# Nanobody mutations at a helix-and-strand site on ParE

An aspartate on one helix of ParE, a bacterial plasmid stabilization protein, is ringed by hydrogen bonds from the starting nanobody. Every structure and every judgment about binding below is a computational prediction, with no measurement behind it.

Target: MAHIKLTRRANLDLVAIYDYSTEQWGEHVADEYINGLQNVLLLLQDNPKLLTYNPTISSRFQCFRHQKHWLICETIGDVIIVLTVLHTSMNLLENLKKYEPSLEQEAETLYKRLKN

Starting nanobody: QVQLVESGGGLVQAGGSLRLSCAASGSISRFNSMGWYRQAPGKQRELVAAIGLAGSTNYADSVKGRFTISRDNAKNTVYLQMNSLKPGDTAVYYCNLVGFIDYSLYRYWGQGTQVTVSS

This is the structural model for those sequences.
């Protein structure tokens, strides 16, 4: 069974998604979206092979789509680290390439804390 | 840690009603969902109903229209109102909470409460 851990960046992405959805469509819709995302994370925890590489999104990180967002992840040992959550309308290749070194550093730092 | 304490199970005649309660205590993240699963002898545990922080609900098809889930955020308590009970609803009912602690995904279960529906 894999363990799911969010980086600080990924957690802030979830807060931003919830706040935006609340403003646009109200708390009920935002609540449904976040609950759906939590269910996806539980699914990935039980079925980590559902994370795959998609070269149109990233050649470096694993990806999984939930509705209008991509979960960008890296698996280290038995831990799935959610690095960031990005909207499908973004220029994902350009954004992920730009931030790749910092995302890699965040994942490594988080993994080392979990091992200690 | 989160602790979940269920109450409200028991024996009831077919067509009757029960109300289950589950109080959560401990460190509970902002984004969480609470719910009820059930397990009958020889069967897999299955979702009955779930409710998000802002009240969005999800029900198993077998209980729609008969069961109502609700939550009291001030008490961190989830309720399951079970009406028109059938013998097929006989199971151990487990409270469930899903959320994040220190950015780690977690899933907590209660000890379960027996619901028995007699013919």
């Amino acid at each position: 069974m894999a363990h799911i851990k969010l980086t600080r960046r990924a957690n802030l992405d979830l807060v931003a998604i919830y706040d935006y959805s609340t403003e646009q469509w109200g708390e009920h819709v935002a609540d449904e979206y976040i609950n759906g995302l939590q269910n996806v994370l539980l699914l990935l925890q039980d079925n980590p092979k559902l994370l795959t590489y998609n070269p149109t999104i990233s050649s470096r990180f694993q990806c999984f789509r939930h509705q209008k967002h991509w979960l960008i992840c890296e698996t280290i040992g038995d831990v799935i680290i959610v690095l960031t959550v990005l909207h499908t309308s973004m220029n994902l290749l350009e954004n992920l390439k730009k931030y790749e070194p910092s995302l890699e550093q965040e994942a490594e730092t988080l993994y080392k804390r979990l091992k200690n | 840690q989160v602790q979940l304490v269920e109450s409200g199970g028991g024996l009831v005649q077919a067509g009757g009603s029960l109300r289950l309660s589950c109080a959560a205590s401990g460190s509970i993240s902002r984004f969480n969902s609470m719910g009820w699963y059930r397990q009958a002898p020889g069967k897999q545990r299955e979702l009955v109903a779930a409710i998000g922080l802002a009240g969005s609900t999800n029900y198993a098809d077998s209980v729609k229209g008969r069961f109502t889930i609700s939550r009291d955020n001030a008490k961190n308590t989830v309720y399951l109102q079970m009406n028109s009970l059938k013998p097929g609803d006989t199971a151990v009912y487990y409270c469930n909470l899903v959320g994040f602690i220190d950015y780690s995904l977690y899933r907590y279960w209660g000890q379960g409460t027996q619901v028995t529906v007699s013919s």

Numbering runs sequentially along each chain. The aspartate is target D31, and it meets the backbone of binder residues 53 to 56 in CDR2. In CDR1, binder F31 lies against target L14, V15, Y18 and I34, and binder R30 forms a salt bridge with target D19. CDR3 pairs backbone to backbone with the target strand at I4 and L6, and covers target L41 and L42. The starting nanobody is the first lead, and each mutant is made from the current lead and compared with it.

## 1. N32->K + G55->R

Computed for N32->K + G55->R: weaker binding to ParE. In the lead, binder N32 only grazes target N35 and Q38, while binder G55 bonds to target D31 through its backbone. The mutant has no reliable pose. Arginine might seem a natural partner for aspartate, but the turn may need glycine's small size and flexibility. The lysine could also be responsible.

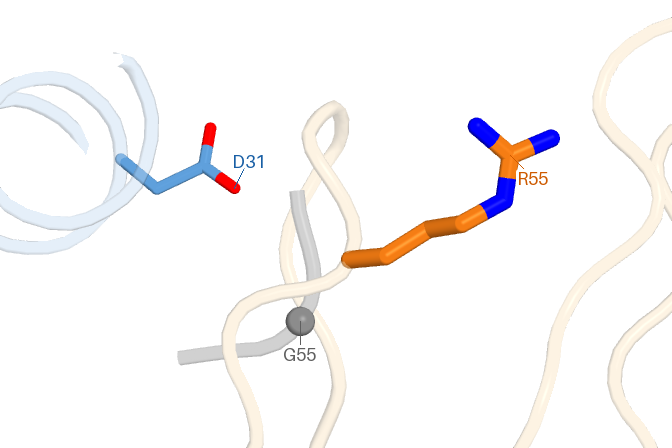
Binder G55->R beside target D31, with the old side chain gray, the new one orange and target residues blue. Each close-up shows one of several predicted models, with close polar atoms joined by dashes; the description keeps to bonds found in a majority of the models.

## 2. F31->Y + G52->D + S56->A

The binder bearing F31->Y + G52->D + S56->A is predicted to stick about as well as the current lead, but in a different pose. Binder Y31 leaves the hydrophobic patch that F31 covered and rests on target R8, N11 and L12. Binder residue 52 trades a light touch on target D31 and N35 for one on L12 and V15, and A56 has no stable contact. The new aspartate may be repelled by target D31, encouraging the move. The lead stays.

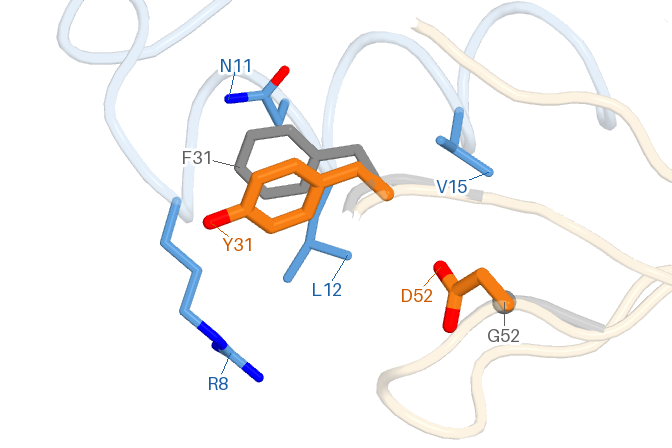
Binder F31->Y + G52->D near target R8, N11, L12 and V15, with the old binder laid onto the new pose.

## 3. S56->N + Y103->G

Owing to S56->N + Y103->G, the modelled complex weakens sharply, and no pose can be trusted. Binder S56 had hydrogen bonds to target D31 and N35. Binder Y103 paired with the backbone of target L6 and laid its ring against L6, R8 and N11. Glycine removes that ring and probably loosens the strand pairing, while asparagine may crowd CDR2.

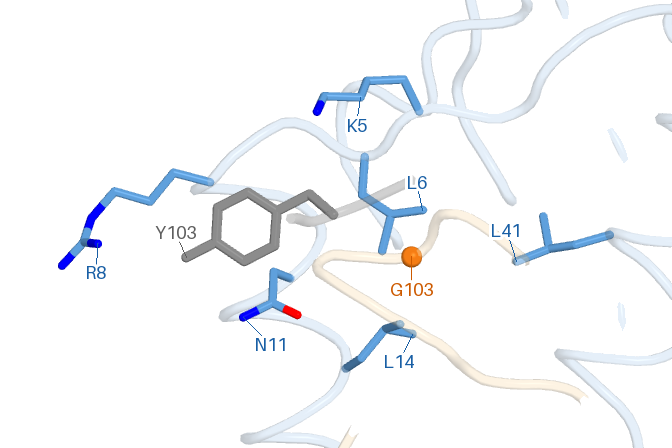
Binder Y103->G laid onto the earlier design's pose, near target L6, R8 and N11.

## 4. S56->R + F100->Y

Summary for S56->R + F100->Y: a large predicted setback, with no dependable pose. Arginine offers a charge to target D31 and E32, but may be too long for the space binder S56 occupies against them. Binder F100 sits on target L6 and L41, where an added hydroxyl could be buried without a partner. Either could explain the loss.

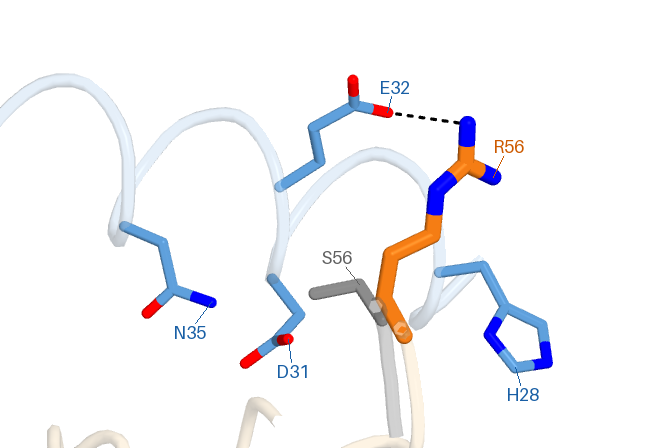
Binder S56->R near target H28, D31, E32 and N35.

## 5. A54->L + G55->Q

Computed for A54->L + G55->Q: much weaker binding. Both original binder residues present their backbone to target D31, and A54 also nestles against target E27 and D31. The mutant fails to settle into a convincing pose. Larger side chains plausibly hold the turn too far from the helix for those backbone bonds to form.

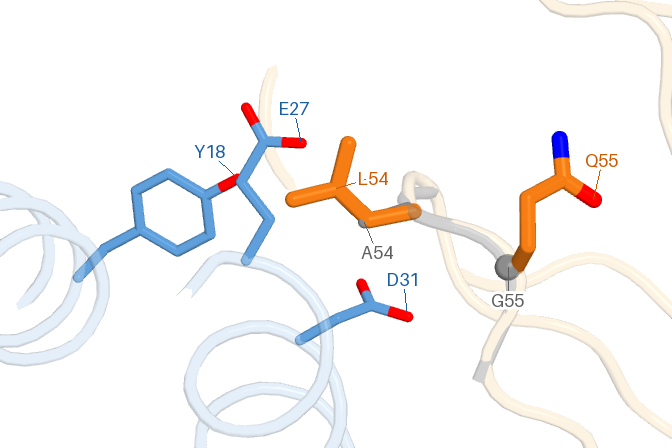
Binder A54->L + G55->Q near target Y18, E27 and D31.

## 6. S56->A + N58->K

The binder bearing S56->A + N58->K is predicted to stick better than the current lead. Binder A56 gives up the serine's side-chain hydrogen bonds to target D31 and N35, yet keeps the backbone bond to D31 and fits against target H28, D31 and E32. The hydroxyl is evidently dispensable.

Binder residue 58 makes no lasting contact as asparagine or lysine, though a positive charge may suit the acidic helix from a distance. In CDR3, binder D102 gains a salt bridge to target K5. The two mutations cannot be credited separately, and both go into the new lead.

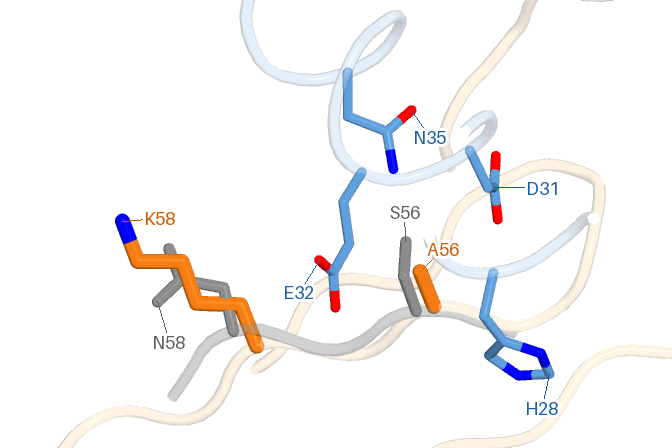
Binder S56->A + N58->K, with target H28, D31, E32 and N35.

## 7. L53->V + T57->A

Owing to L53->V + T57->A, the modelled complex strengthens. Binder V53 makes the same backbone bond to target D31 as leucine did, and binder residue 57 stays clear of the target before and after. The contacts do not explain the gain, although smaller side chains may let CDR2 take up its bound shape more easily. Both mutations are carried forward.

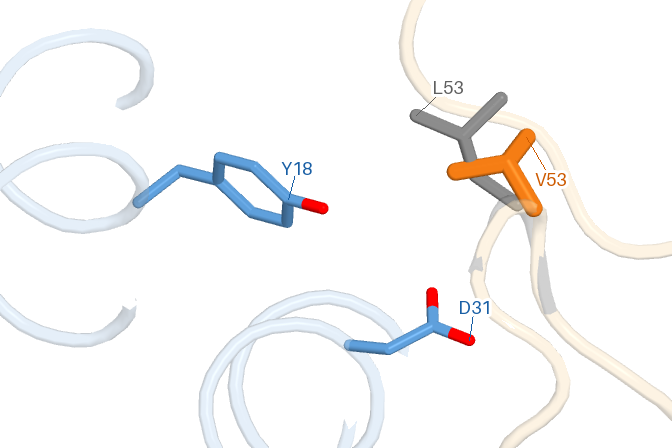
Binder L53->V near target Y18 and D31.

## 8. R30->Y + A54->Y + G55->Y

Summary for R30->Y + A54->Y + G55->Y: a severe predicted setback, leaving the pose undetermined. Tyrosine cannot reproduce the salt bridge between binder R30 and target D19. The other rings enter the CDR2 turn, where there seems to be little room beside target D31. This resembles mutant 5, so the cost of losing R30 alone is unknown.

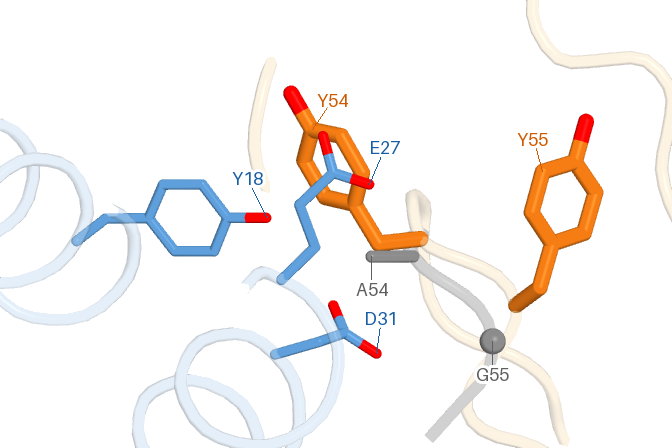
Binder A54->Y + G55->Y near target Y18, E27 and D31.

## 9. S33->I + V98->I + R107->Q

Computed for S33->I + V98->I + R107->Q: tighter binding. Binder S33 hardly reached target N35 and Q38, whereas I33 presses against both. These target residues have polar tips, but a nonpolar neighbor can still lie along their carbon portions.

Binder I98 and Q107 keep their predecessors' contact with target L42, one with an extra carbon and the other without a charge. Filling the gap at 33 is the most visible change, but its share of the gain is not isolated. All three mutations enter the lead.

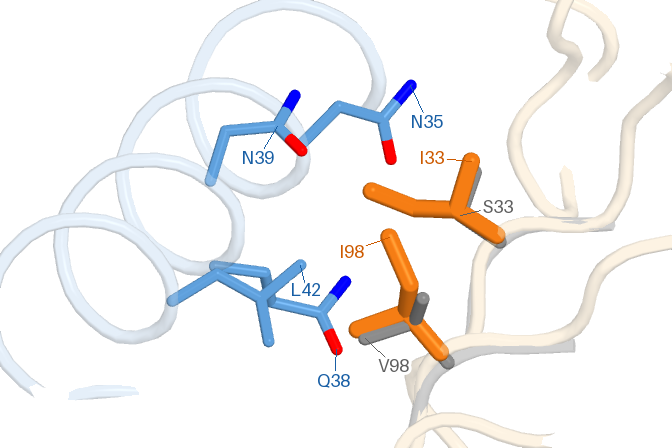
Binder S33->I + V98->I near target N35, Q38, N39 and L42.

## 10. F100->I + S104->T

The binder bearing F100->I + S104->T is predicted to stick about as well as the current lead. Binder F100 now spans target L6, Q38 and L41, and the shorter isoleucine reaches only L6. Binder T104 keeps serine's hydrogen bond to target K5 and adds packing against it.

Nearby, binder Y103 picks up target T7, while binder D102 loses its backbone bond and salt bridge to K5. The gains and losses may cancel. Neither mutation is kept.

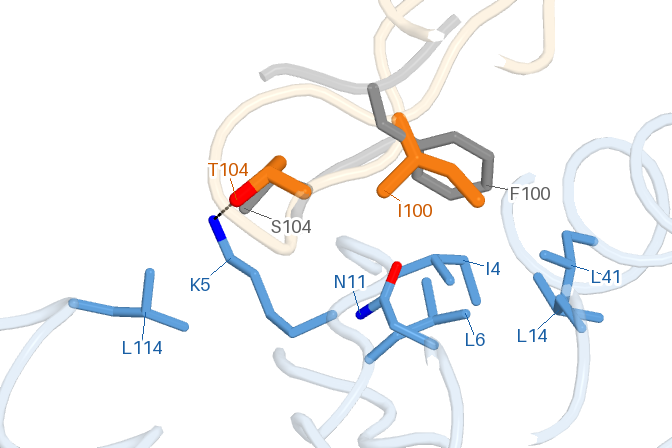
Binder F100->I + S104->T near target K5, L6 and L41.

## 11. G52->N + A54->H + I98->W

Owing to G52->N + A54->H + I98->W, the modelled complex weakens greatly and has no credible pose. All three mutations add bulk. Binder G52 skims target D31 and N35, A54 lies against target E27 and D31, and I98 already meets target L42. Crowding is the likely cause, though its location cannot be pinned down.

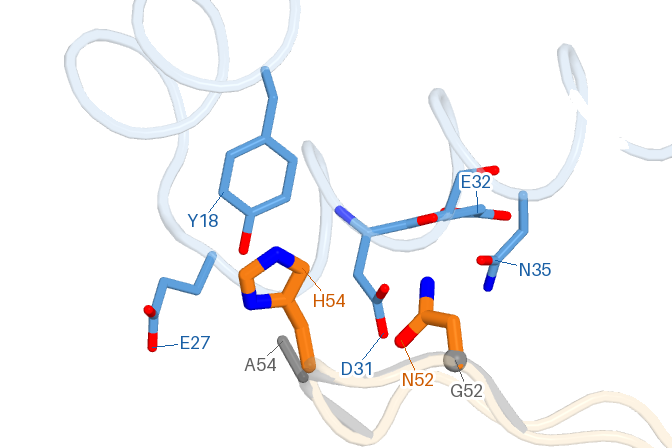
Binder A54->H + G52->N laid onto the earlier design's pose, near target E27, D31 and N35.

## 12. I33->N + D102->Y

Summary for I33->N + D102->Y: a major predicted setback. Binder N33 exchanges packing on target N35 and Q38 for a hydrogen bond to N35. Binder Y102 makes no persistent contact, whereas D102 had a backbone bond to target K5 and salt bridges to K5 and R113. Binder S104 moves against K5, and F100 loses target Q38.

Mutant 10 tolerated losing the bonds between D102 and K5. That suggests the packing at 33 or the bridge to target R113 matters more here.

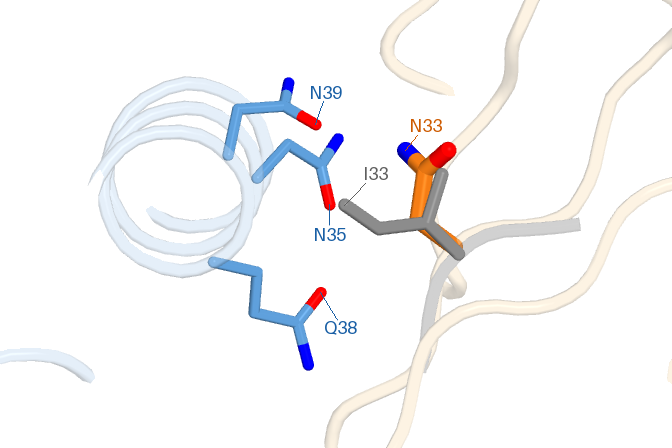
Binder I33->N near target N35, Q38 and N39.

## 13. K58->N + F100->I + S104->D

Computed for K58->N + F100->I + S104->D: weaker binding. Binder D104 replaces a hydrogen bond to target K5 with packing and a salt bridge, but D102 loses its own bonds to that lysine. As in mutant 10, binder I100 reaches only target L6, and Y103 gains target T7.

This time binder L105 also loses its backbone pairing with target I4. The neighboring aspartates may compete for K5 and distort the strand. Reverting binder residue 58 changes no contact, but could also contribute by removing a positive charge.

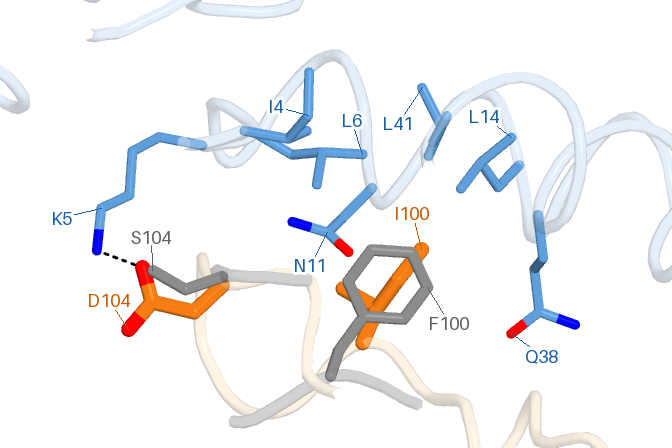
Binder F100->I + S104->D near target I4, K5, L6, Q38 and L41.

## 14. G52->H + Q107->L

The binder bearing G52->H + Q107->L is predicted to stick far worse than the current lead, and its placement is uncertain. Leucine looks a reasonable match for target L42, which binder Q107 touches. Histidine, however, puts a ring where binder G52 passes close to target D31 and N35. Position 52 is the likelier culprit, since no mutant with a side chain there has held the original pose.

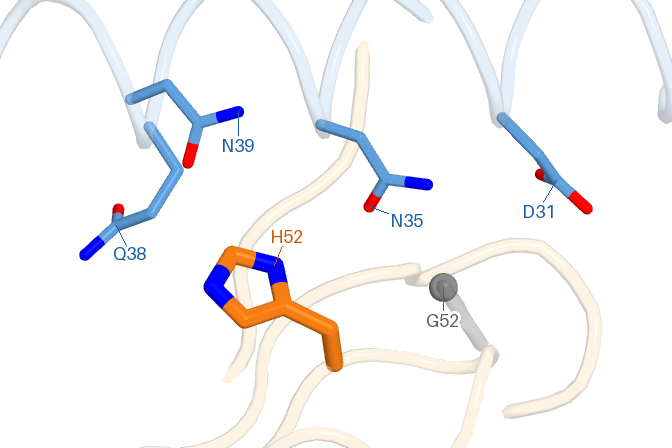
Binder G52->H near target D31, N35, Q38 and N39.

## 15. F31->L + I33->L + V53->I

Owing to F31->L + I33->L + V53->I, the modelled complex weakens. Binder L31 keeps target Y18 and I34 and adds a backbone bond to Q38, but no longer covers L14 and V15 as the ring did. Binder L33 keeps target N35 and loses Q38, as F100 also does. Binder I53 retains the backbone bond to target D31. All three side chains remain hydrophobic, so the loss probably reflects a poorer fit in shape.

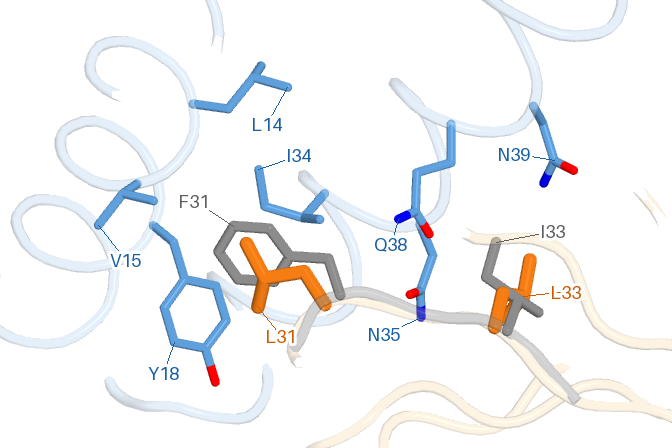
Binder F31->L + I33->L near target L14, V15, Y18, I34, N35 and Q38.

## 16. I33->R + V53->S + A54->K

Summary for I33->R + V53->S + A54->K: a large predicted setback. Binder R33 stays on target N35 and hydrogen-bonds to N39, but gives up Q38. Binder S53 and K54 both preserve their backbone bonds to target D31, and Y103 gains packing on target K5.

K54 lies along target E27 and D31 and reaches Y18, yet forms no salt bridge. A longer side chain can therefore be accommodated at 54, but probably with strain or a poorly compensated charge. The lost isoleucine and valine may add to the cost.

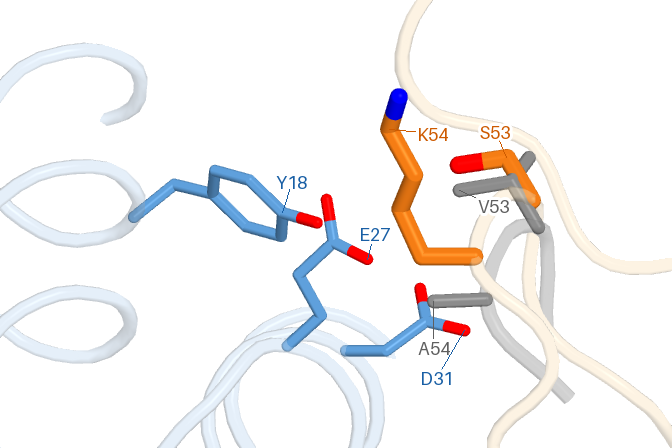
Binder A54->K + V53->S near target Y18, E27 and D31.

## The final design

The best design overall is mutant 9, which carries S33->I + L53->V + S56->A + T57->A + N58->K + V98->I + R107->Q. It is predicted to bind far better than the starting nanobody, and its modelled interface is well defined.

Final sequence: QVQLVESGGGLVQAGGSLRLSCAASGSISRFNIMGWYRQAPGKQRELVAAIGVAGAAKYADSVKGRFTISRDNAKNTVYLQMNSLKPGDTAVYYCNLIGFIDYSLYQYWGQGTQVTVSS

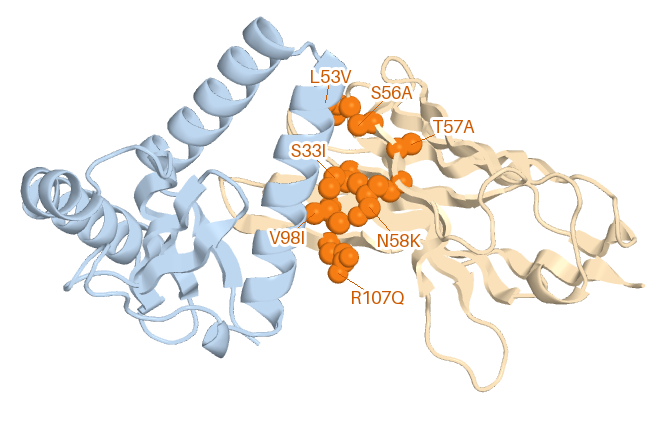
The final complex, with the target pale blue, the binder pale orange and side chains that differ from the start as orange spheres.

## What ParE wants from a binder

At target D31, the predictions favor a compact CDR2 that binds through its backbone: glycine at binder positions 52 and 55, valine at 53, and alanine at 54 and 56. No mutant that enlarges 52, 54, 55 or 56 improves on its lead, even with a positive charge facing the acidic helix.

In CDR1, they favor phenylalanine at binder 31 over target L14, V15, Y18 and I34, and isoleucine at 33 against target N35 and Q38. Mutants with polar side chains at 33 fare badly despite new hydrogen bonds. Binder R30 supplies the salt bridge to target D19.

In CDR3, they favor keeping binder Y103 and L105 paired with the target strand, and hydrophobic side chains at 98, 100 and 105 over target L6, L41 and L42, with Q107 alongside. Aspartate suits binder 102, near target K5 and R113, while 104 is better as a small hydroxyl residue than as a second acid.

These preferences are inferred from combined mutations. Across them, the predictions favor filling small gaps while preserving backbone hydrogen bonds, and disfavor adding bulk or charge where the fit is already close.